Target, cell division protein BolA from Gammaproteobacteria: METNQVETLLKDALSLDEIIVKANGSHYEVIAVGTCFDGLRRLKREQLIYGPLMDTIKDGTIHAVSIRAFTPDEWQKERKFILPQ

Starting antibody Fv, with heavy (H:) and light (L:) chains each numbered sequentially: VH: EVQLQESGPSLVKPSQTLSLTCSVTGDSITYLKRSWIRKFPGNKLEYMGYIGARDRTYYHPSLKSRISITRDTSKNQYYLQLNSVTTEDTATYYCARRPLRYWGQGTSVTVSS VL: DIVLTQSPATLSVTPGDSVSLSCRASQSVDVNLHWYQQKSHESPRLLIKYTNLRASGIPSRFSGSGSGTDFTLSINSVETEDFGMYFCQQSYNNLLTFGGGTKLEIK

Computed backbone of the complex, before any changes:
């Protein structure tokens, strides 16, 4: 599954401000930014991203996913430590 | 297992309000975009809009003046309200979750005097 | 609005035939093109998501291809259960749109 297909699936399911998907072999790293994460703990944020991907993971199209989910305010502070210049 | 089911009247008079309920089991409606779609006679499908996280809504531009999509997360239900209906609103109405993998069975609504 | 034009409107075939259904978008939808089957009195069934990914439980005789504006659903060796309506749908923006459909019927 291509990274742009993962990005588009997540944008389809959730109202996100920004989505970044990187692939390393069969492992995907998802960075998602959205107000839908306000007031939610890390595990719940991960569940929101994992849910739309569940069918794709169950059928073996995606092997493993690591998730980092931010509110827009959190992302403003963290992006420079995570994204290359 | 995720299930969606539409309920509401099968007959509505012109100028009245069409009100439908989507009842969801096996999944919470709180965060993902919850949609209404209708299928007209002649097999034309139309996306009507959604409600999602934090009660954010999107409506089809041609329906925006008369559509309302709301929800009650405590009942795990979301609702369609379509005001001032005409015979052109006669259709089968579906609720669905984006991505559109999970659909209800559909409910047929006729707008007639 | 992104208009999806499906062709042909009707496709009459014998079981065992292989067929291709076309969907053309009025503008690029990137990979955001999906295919559904709808039989009489049933809700739509997702077949192909994001151009070429089979949905869970869909037989391998169904495949999707294309990109941008031109997309194809292929059915290799049609079975009797495959007759019905087929729709394409785009999710490039919030206003999801559907094609007019292709009816697959027995010859």
């Amino acid at each position: 599954m291509e990274t742009n297909q993962v990005e588009t699936l997540l944008k389809d399911a959730l109202s996100l401000d920004e989505i970044i998907v990187k692939a390393n072999g069969s492992h995907y790293e998802v960075i998602a930014v959205g107000t839908c994460f306000d007031g939610l703990r890390r595990l719940k944020r991960e569940q929101l991203i994992y849910g739309p991907l569940m069918d794709t993971i169950k059928d073996g199209t995606i092997h493993a996913v690591s998730i980092r989910a931010f509110t827009p305010d959190e992302w403003q502070k963290e992006r420079k430590f995570i994204l290359p210049q | 297992e995720v299930q969606l089911q539409e309920s509401g009247p099968s007959l509505v008079k012109p100028s009245q309000t069409l009100s439908l309920t989507c009842s969801v089991t096996g999944d919470s409606i709180t965060y993902l975009k919850r949609s209404w779609i209708r299928k007209f006679p002649g097999n034309k499908l139309e996306y009507m809009g959604y409600i999602g996280a934090r009660d954010r809504t999107y409506y089809h531009p041609s329906l925006k003046s008369r559509i309302s999509i709301t929800r009650d997360t405590s009942k795990n239900q979301y609702y369609l309200q379509l005001n001032s209906v005409t015979t052109e609103d006669t259709a089968t109405y579906y609720c669905a979750r984006r991505p559109l993998r999970y659909w209800g069975q559909g409910t047929s609504v006729t707008v007639s005097s | 609005d992104i208009v999806l034009t499906q062709s042909p409107a009707t496709l009459s075939v014998t079981p065992g035939d292989s067929v291709s259904l076309s969907c053309r978008a009025s503008q690029s939808v990137d990979v955001n093109l999906h295919w559904y089957q709808q039989k009489s009195h049933e809700s739509p069934r997702l077949l192909i998501k994001y151009t070429n990914l089979r949905a869970s439980g869909i037989p391998s005789r169904f495949s999707g291809s294309g990109s941008g504006t031109d997309f194809t659903l292929s059915i290799n060796s049609v079975e009797t259960e495959d007759f019905g309506m087929y729709f394409c749908q785009q999710s490039y923006n919030n206003l999801l749109t559907f094609g007019g459909g292709t009816k697959l019927e027995i010859k």

All structures and binding effects here are model predictions, and experiments might show something different.

## Step 1: H:Arg101→Asn

H:Arg101, in CDR-H3, formed a salt bridge with the target's Asp55 (target residues carry no prefix). With Asn there, the design was predicted to bind about as well. Asn hydrogen-bonded to the same aspartate, so a neutral partner apparently sufficed. The starting design remained the baseline.

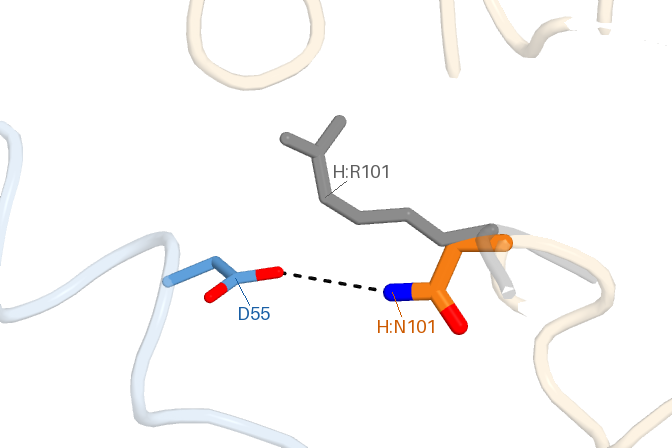
H:Arg101→Asn beside Asp55, with the old side chain gray, the new one orange and target residues blue. In every panel, a dashed line is a polar contact in that particular model; some don't hold up in repeat predictions, and the text doesn't count them.

## Step 2: H:Leu32→Tyr and L:Tyr50→Leu

H:Leu32, in CDR-H1, lay against Ala13, Leu14 and Pro52. L:Tyr50, in CDR-L2, touched Gln5, Thr8 and Leu9 and hydrogen-bonded to Asp12. The double variant was predicted to bind better and became the baseline.

H:Tyr32 kept the old contacts and also reached Leu48, packing against it and hydrogen-bonding to its backbone. L:Leu50 kept its packing but gave up the Asp12 bond. This step alone could not divide the credit.

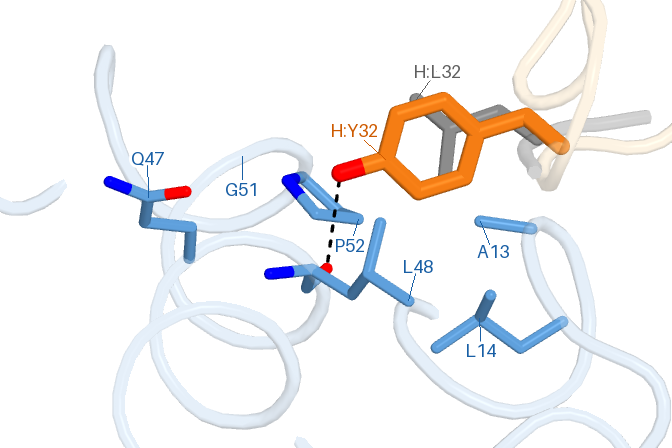
H:Leu32→Tyr among Ala13, Leu14, Leu48 and Pro52.

## Step 3: L:Asp30→Tyr

L:Asp30, in CDR-L1, only grazed Asn4. The variant was predicted to bind worse and was dropped. Tyr found no stable contact, while L:Asn32 and H:Lys33 lost some packing, suggesting that the ring disturbed the fit.

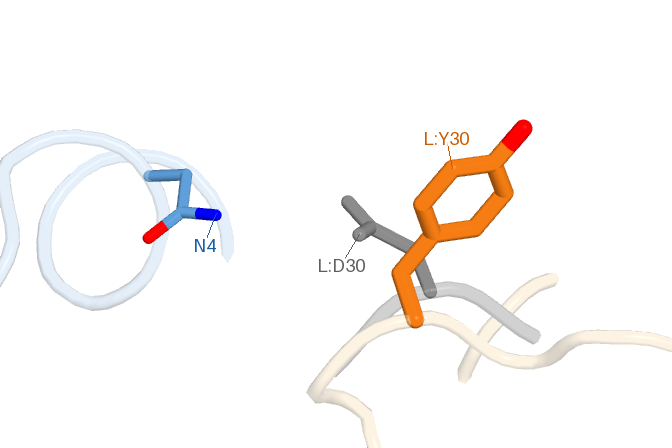
L:Asp30→Tyr near Asn4.

## Step 4: H:Arg54→Gly

H:Arg54, in CDR-H2, rested against Thr35. Removing its side chain gave a design predicted to bind better, which became the baseline. Gly made no lasting contact, but H:Arg56 now hydrogen-bonded to Thr35. The extra room or backbone freedom may have let this neighbor move in.

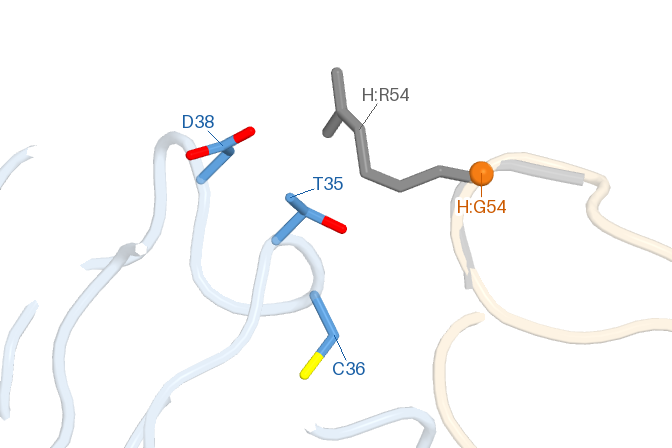
H:Arg54→Gly near Thr35, Cys36 and Asp38.

## Step 5: H:Pro99→Arg and L:Ser56→Glu

H:Pro99, in CDR-H3, sat against Leu9, Asp12 and Ala13, and L:Ser56, in CDR-L2, brushed Asp55. The pair was predicted to bind far worse and was discarded.

H:Arg99 formed a salt bridge with Asp12, but H:Arg98 lost its own. Meanwhile, L:Glu56 put a negative charge beside Asp55. Competition between the arginines, repulsion between the acids, or both could have been responsible.

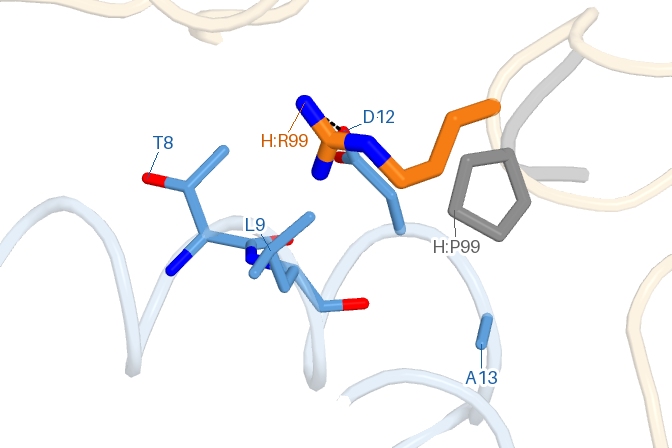
H:Pro99→Arg beside Thr8, Leu9, Asp12 and Ala13.

## Step 6: L:Leu50→Tyr

L:Leu50 packed against Gln5, Thr8 and Leu9, with its backbone bonded to Gln5. Restoring the original Tyr left predicted binding essentially unchanged, and Leu stayed. Tyr regained the Asp12 hydrogen bond but lost packing with Gln5. The even trade pointed to H:Tyr32 as the source of the gain in step 2.

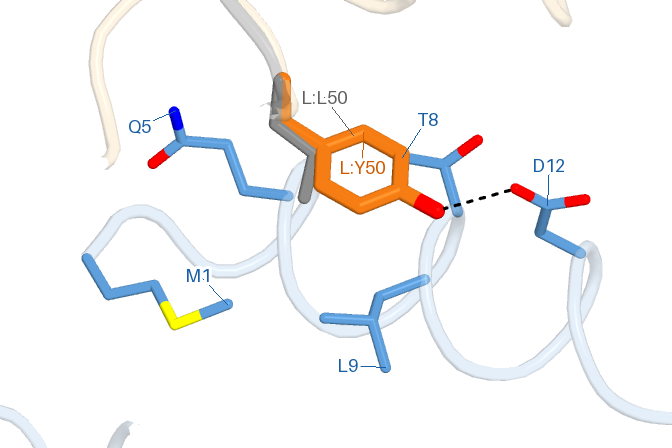
L:Leu50→Tyr near Gln5, Thr8, Leu9 and Asp12.

## Step 7: L:Asn52→Gly

L:Asn52, in CDR-L2, hydrogen-bonded to Gln5 on the target's first helix. The Gly variant was predicted to bind worse, so Asn was kept. That bond disappeared, as did the contacts between L:Asn32 and Thr8. The pairing of the two amides probably helped hold the light chain against this helix.

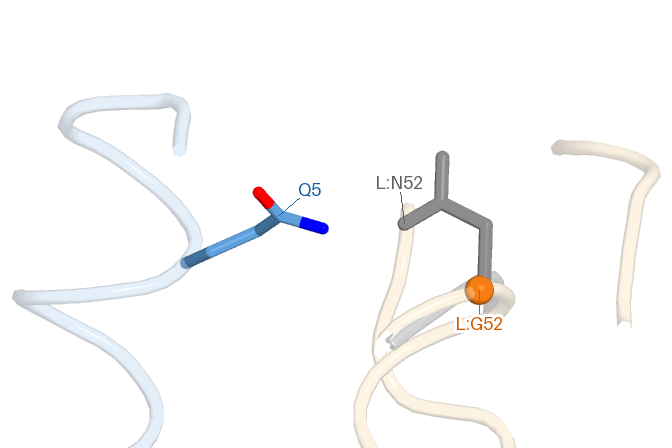
L:Asn52→Gly near Gln5.

## Step 8: L:Asn52→Lys

The same Gln5 partner was next replaced by a long, positive side chain. This design was predicted to bind far worse and was set aside. Lys hardly met Gln5, and H:Pro99 lost its packing with Leu9 and Asp12. Although Lys can donate hydrogen bonds, it seemed to lack the right geometry.

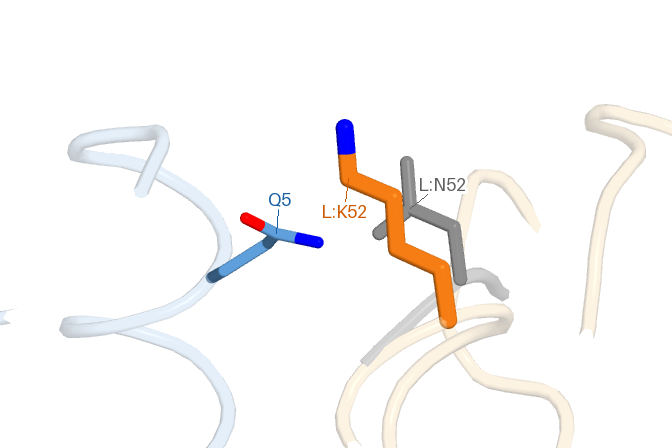
L:Asn52→Lys near Gln5.

## Step 9: L:Asn52→Pro

Here a rigid ring replaced the amide bonded to Gln5. Binding was predicted to be far worse, and the baseline stood. Pro only skimmed Gln5, and the backbone bond from L:Leu50 to Gln5 also vanished, perhaps because the loop was distorted. None of these three replacements reproduced Asn's hydrogen bond.

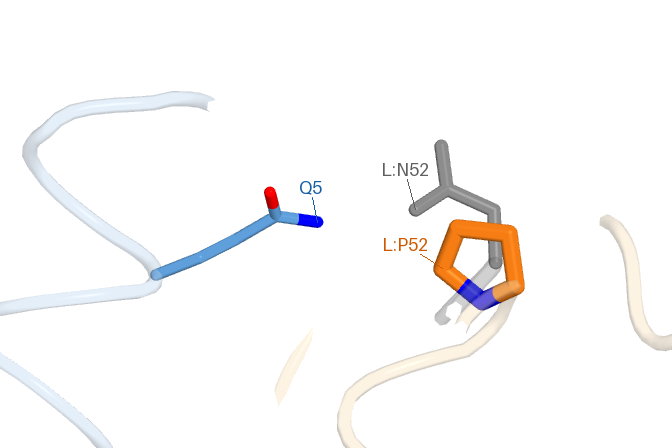
L:Asn52→Pro near Gln5.

## Step 10: L:Asn32→Leu

L:Asn32, in CDR-L1, both touched Thr8 and hydrogen-bonded to it. Leu, though similar in size, was predicted to bind far worse and was not kept. It preserved the packing but could not bond to the threonine's hydroxyl, which was the likely cost. New salt bridges elsewhere, to Asp17 and Asp55, did not compensate.

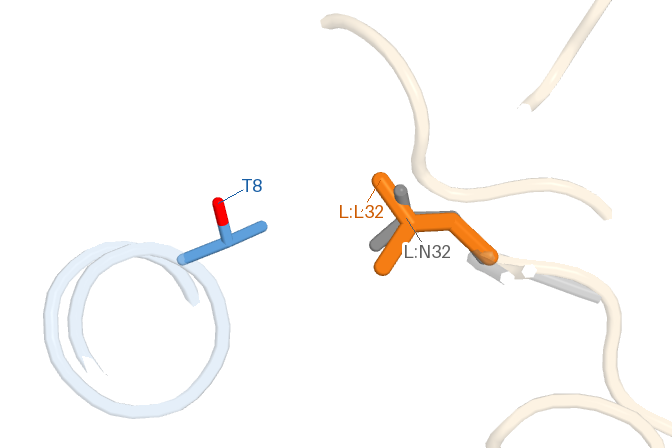
L:Asn32→Leu beside Thr8, with the old binder laid onto the new pose.

## Step 11: L:Ser56→Arg

L:Ser56 made only glancing contact with Asp55. The Arg variant was predicted to bind much like the baseline, which was retained. Arg packed against Asp55 and formed a salt bridge with it. As in step 1, a charge pair here seemed worth little, possibly because water competes for it.

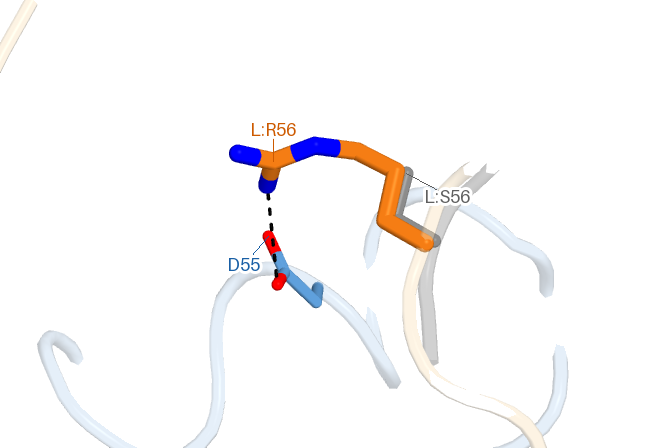
L:Ser56→Arg beside Asp55.

## Step 12: H:Tyr32→Leu

H:Tyr32 spanned Ala13, Leu14, Leu48 and Pro52 and bonded to the Leu48 backbone. Going back to Leu gave a design predicted to bind worse, so Tyr stayed. Leu touched only Ala13 and Leu14, apparently too short to bridge to the opposite helix. This supported crediting Tyr in step 2.

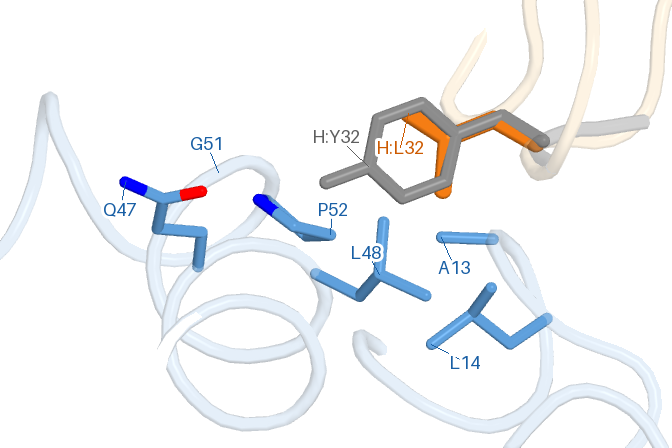
H:Tyr32→Leu among Ala13, Leu14, Leu48 and Pro52.

## Step 13: H:Tyr50→Ser

H:Tyr50, in CDR-H2, lay just within reach of Ser15. Shrinking it made no real difference to predicted binding, and the baseline held. Ser made no steady contact, and H:Tyr58 picked up a hydrogen bond to Ser15. That may have offset lost contacts at H:Lys33 and H:Arg56.

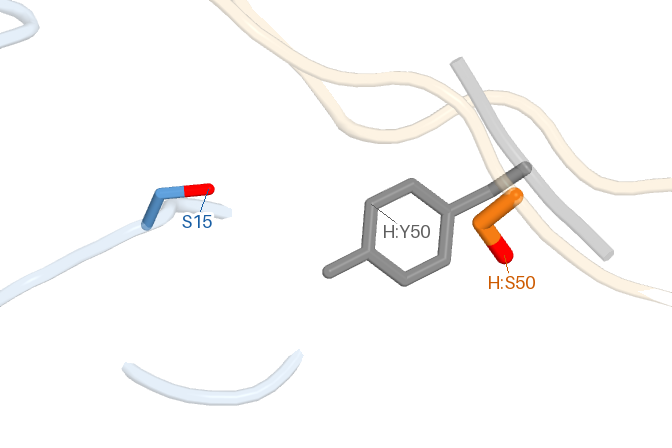
H:Tyr50→Ser near Ser15.

## Step 14: L:Leu53→Ile

L:Leu53, in CDR-L2, leaned on Met1 and Gln5. Its isomer was predicted to bind about equally well and was not adopted. Ile retained only the Met1 contact, suggesting that exact shape mattered little by the target's N-terminus.

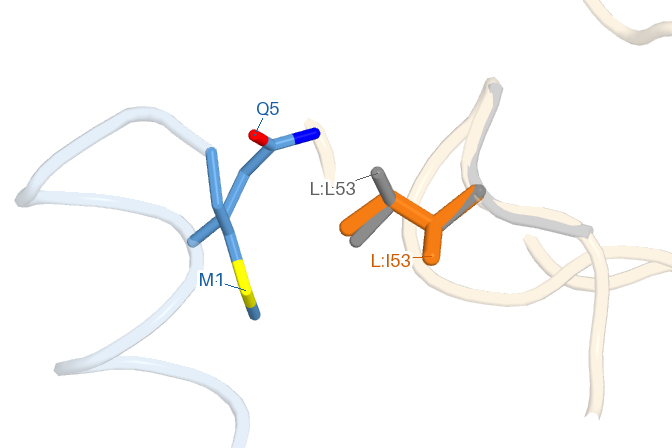
L:Leu53→Ile near Met1 and Gln5.

## Step 15: H:Tyr32→Phe

This substitution removed just the hydroxyl with which H:Tyr32 bonded to the Leu48 backbone. The design was predicted to bind far worse, and Tyr was kept. Phe still touched Ala13, Leu14 and Pro52 but lost Leu48 entirely, so the hydroxyl probably anchored the ring. The contacts did not explain why Phe cost more than Leu.

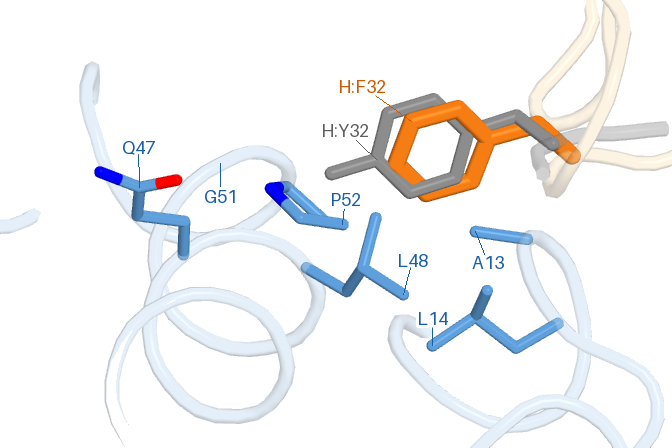
H:Tyr32→Phe among Ala13, Leu14, Leu48 and Pro52.

## Step 16: H:Arg34→Trp

H:Arg34, in CDR-H1, had no steady contact with the target. With Trp in its place, the design was predicted to bind better and became the baseline. Trp made no contact either, but neighboring H:Lys33 gained a hydrogen bond to the Asp12 backbone. That bond had also appeared in step 14 without benefit, so better internal support for the loop is a plausible, unproven explanation.

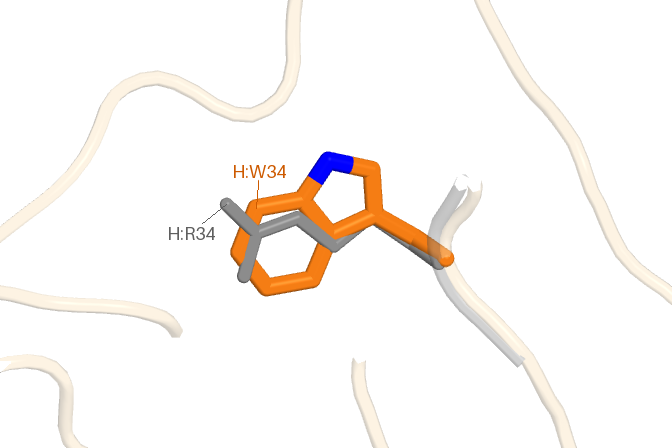
H:Arg34→Trp, with no target residue close enough to be drawn.

## Step 17: H:Tyr32→Asn

A small polar residue replaced the ring that linked Ala13 and Leu14 to Leu48 and Pro52. The variant was predicted to bind worse and was dropped. Asn scarcely reached Ala13 and Leu14, and H:Lys33 lost its hold on Asp12. Hydrogen-bonding ability seemed of little use without the ring's reach and nonpolar surface.

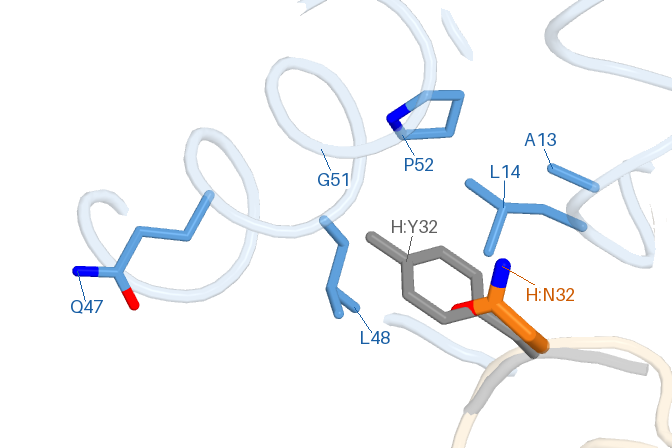
H:Tyr32→Asn among Ala13, Leu14, Leu48 and Pro52.

## Step 18: H:Tyr32→Gln and L:Asn52→Met

These substitutions replaced both the tyrosine bonded to Leu48 and the asparagine bonded to Gln5. Together they were predicted to bind far worse, and the baseline stood. No reliable bound arrangement emerged, so new contacts could not be read or blame divided, though both positions had already proved sensitive.

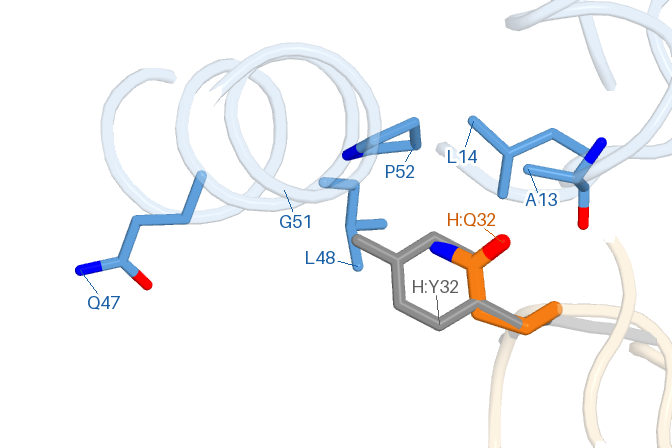
H:Tyr32→Gln near Ala13, Leu14, Leu48 and Pro52, with the variant laid onto the earlier design's pose.

## The resulting design

The best design came from step 16 and carried H:Leu32→Tyr, H:Arg34→Trp, H:Arg54→Gly and L:Tyr50→Leu. It was predicted to bind far better than the starting Fv, with a confidently modelled interface.

Its sequence: VH: EVQLQESGPSLVKPSQTLSLTCSVTGDSITYYKWSWIRKFPGNKLEYMGYIGAGDRTYYHPSLKSRISITRDTSKNQYYLQLNSVTTEDTATYYCARRPLRYWGQGTSVTVSS VL: DIVLTQSPATLSVTPGDSVSLSCRASQSVDVNLHWYQQKSHESPRLLIKLTNLRASGIPSRFSGSGSGTDFTLSINSVETEDFGMYFCQQSYNNLLTFGGGTKLEIK

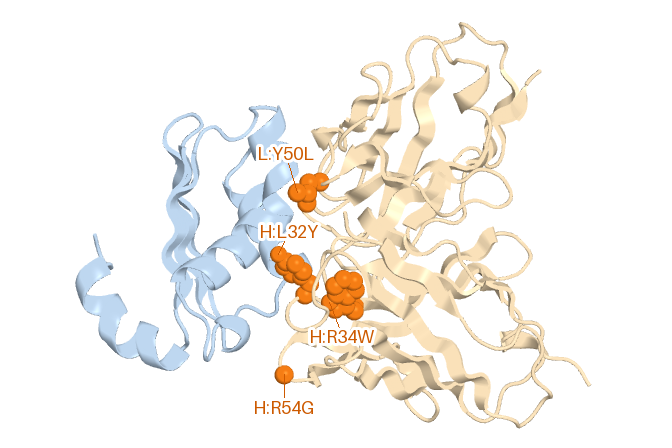
The whole final complex, with the target pale blue, the binder pale orange and side chains that differ from the start as orange spheres.

## What BolA wants from a binder

The predictions favored Tyr at H:32, with its ring against Ala13, Leu14, Leu48 and Pro52 and its hydroxyl bonded to the Leu48 backbone. On the first helix they favored short amides, with L:Asn32 bonded to Thr8 and L:Asn52 to Gln5. Away from direct contact, Gly at H:54 and Trp at H:34 were each preferred to Arg.

The modelled interface also rested on H:Tyr31 against Leu40, Lys44 and Leu48, H:Lys33 along Lys11 to Ser15, H:Arg98 paired with Asp12, and H:Pro99 against Leu9 and Ala13, although none was tested alone. There was latitude at H:50, L:50 and L:53, and salt bridges to Asp55 brought no clear predicted advantage.

The predictions argued against replacing H:Tyr32 or either asparagine, even with something of similar shape, and against a bulky ring at L:30. They also disfavored combining a second arginine at Asp12 with an acid beside Asp55.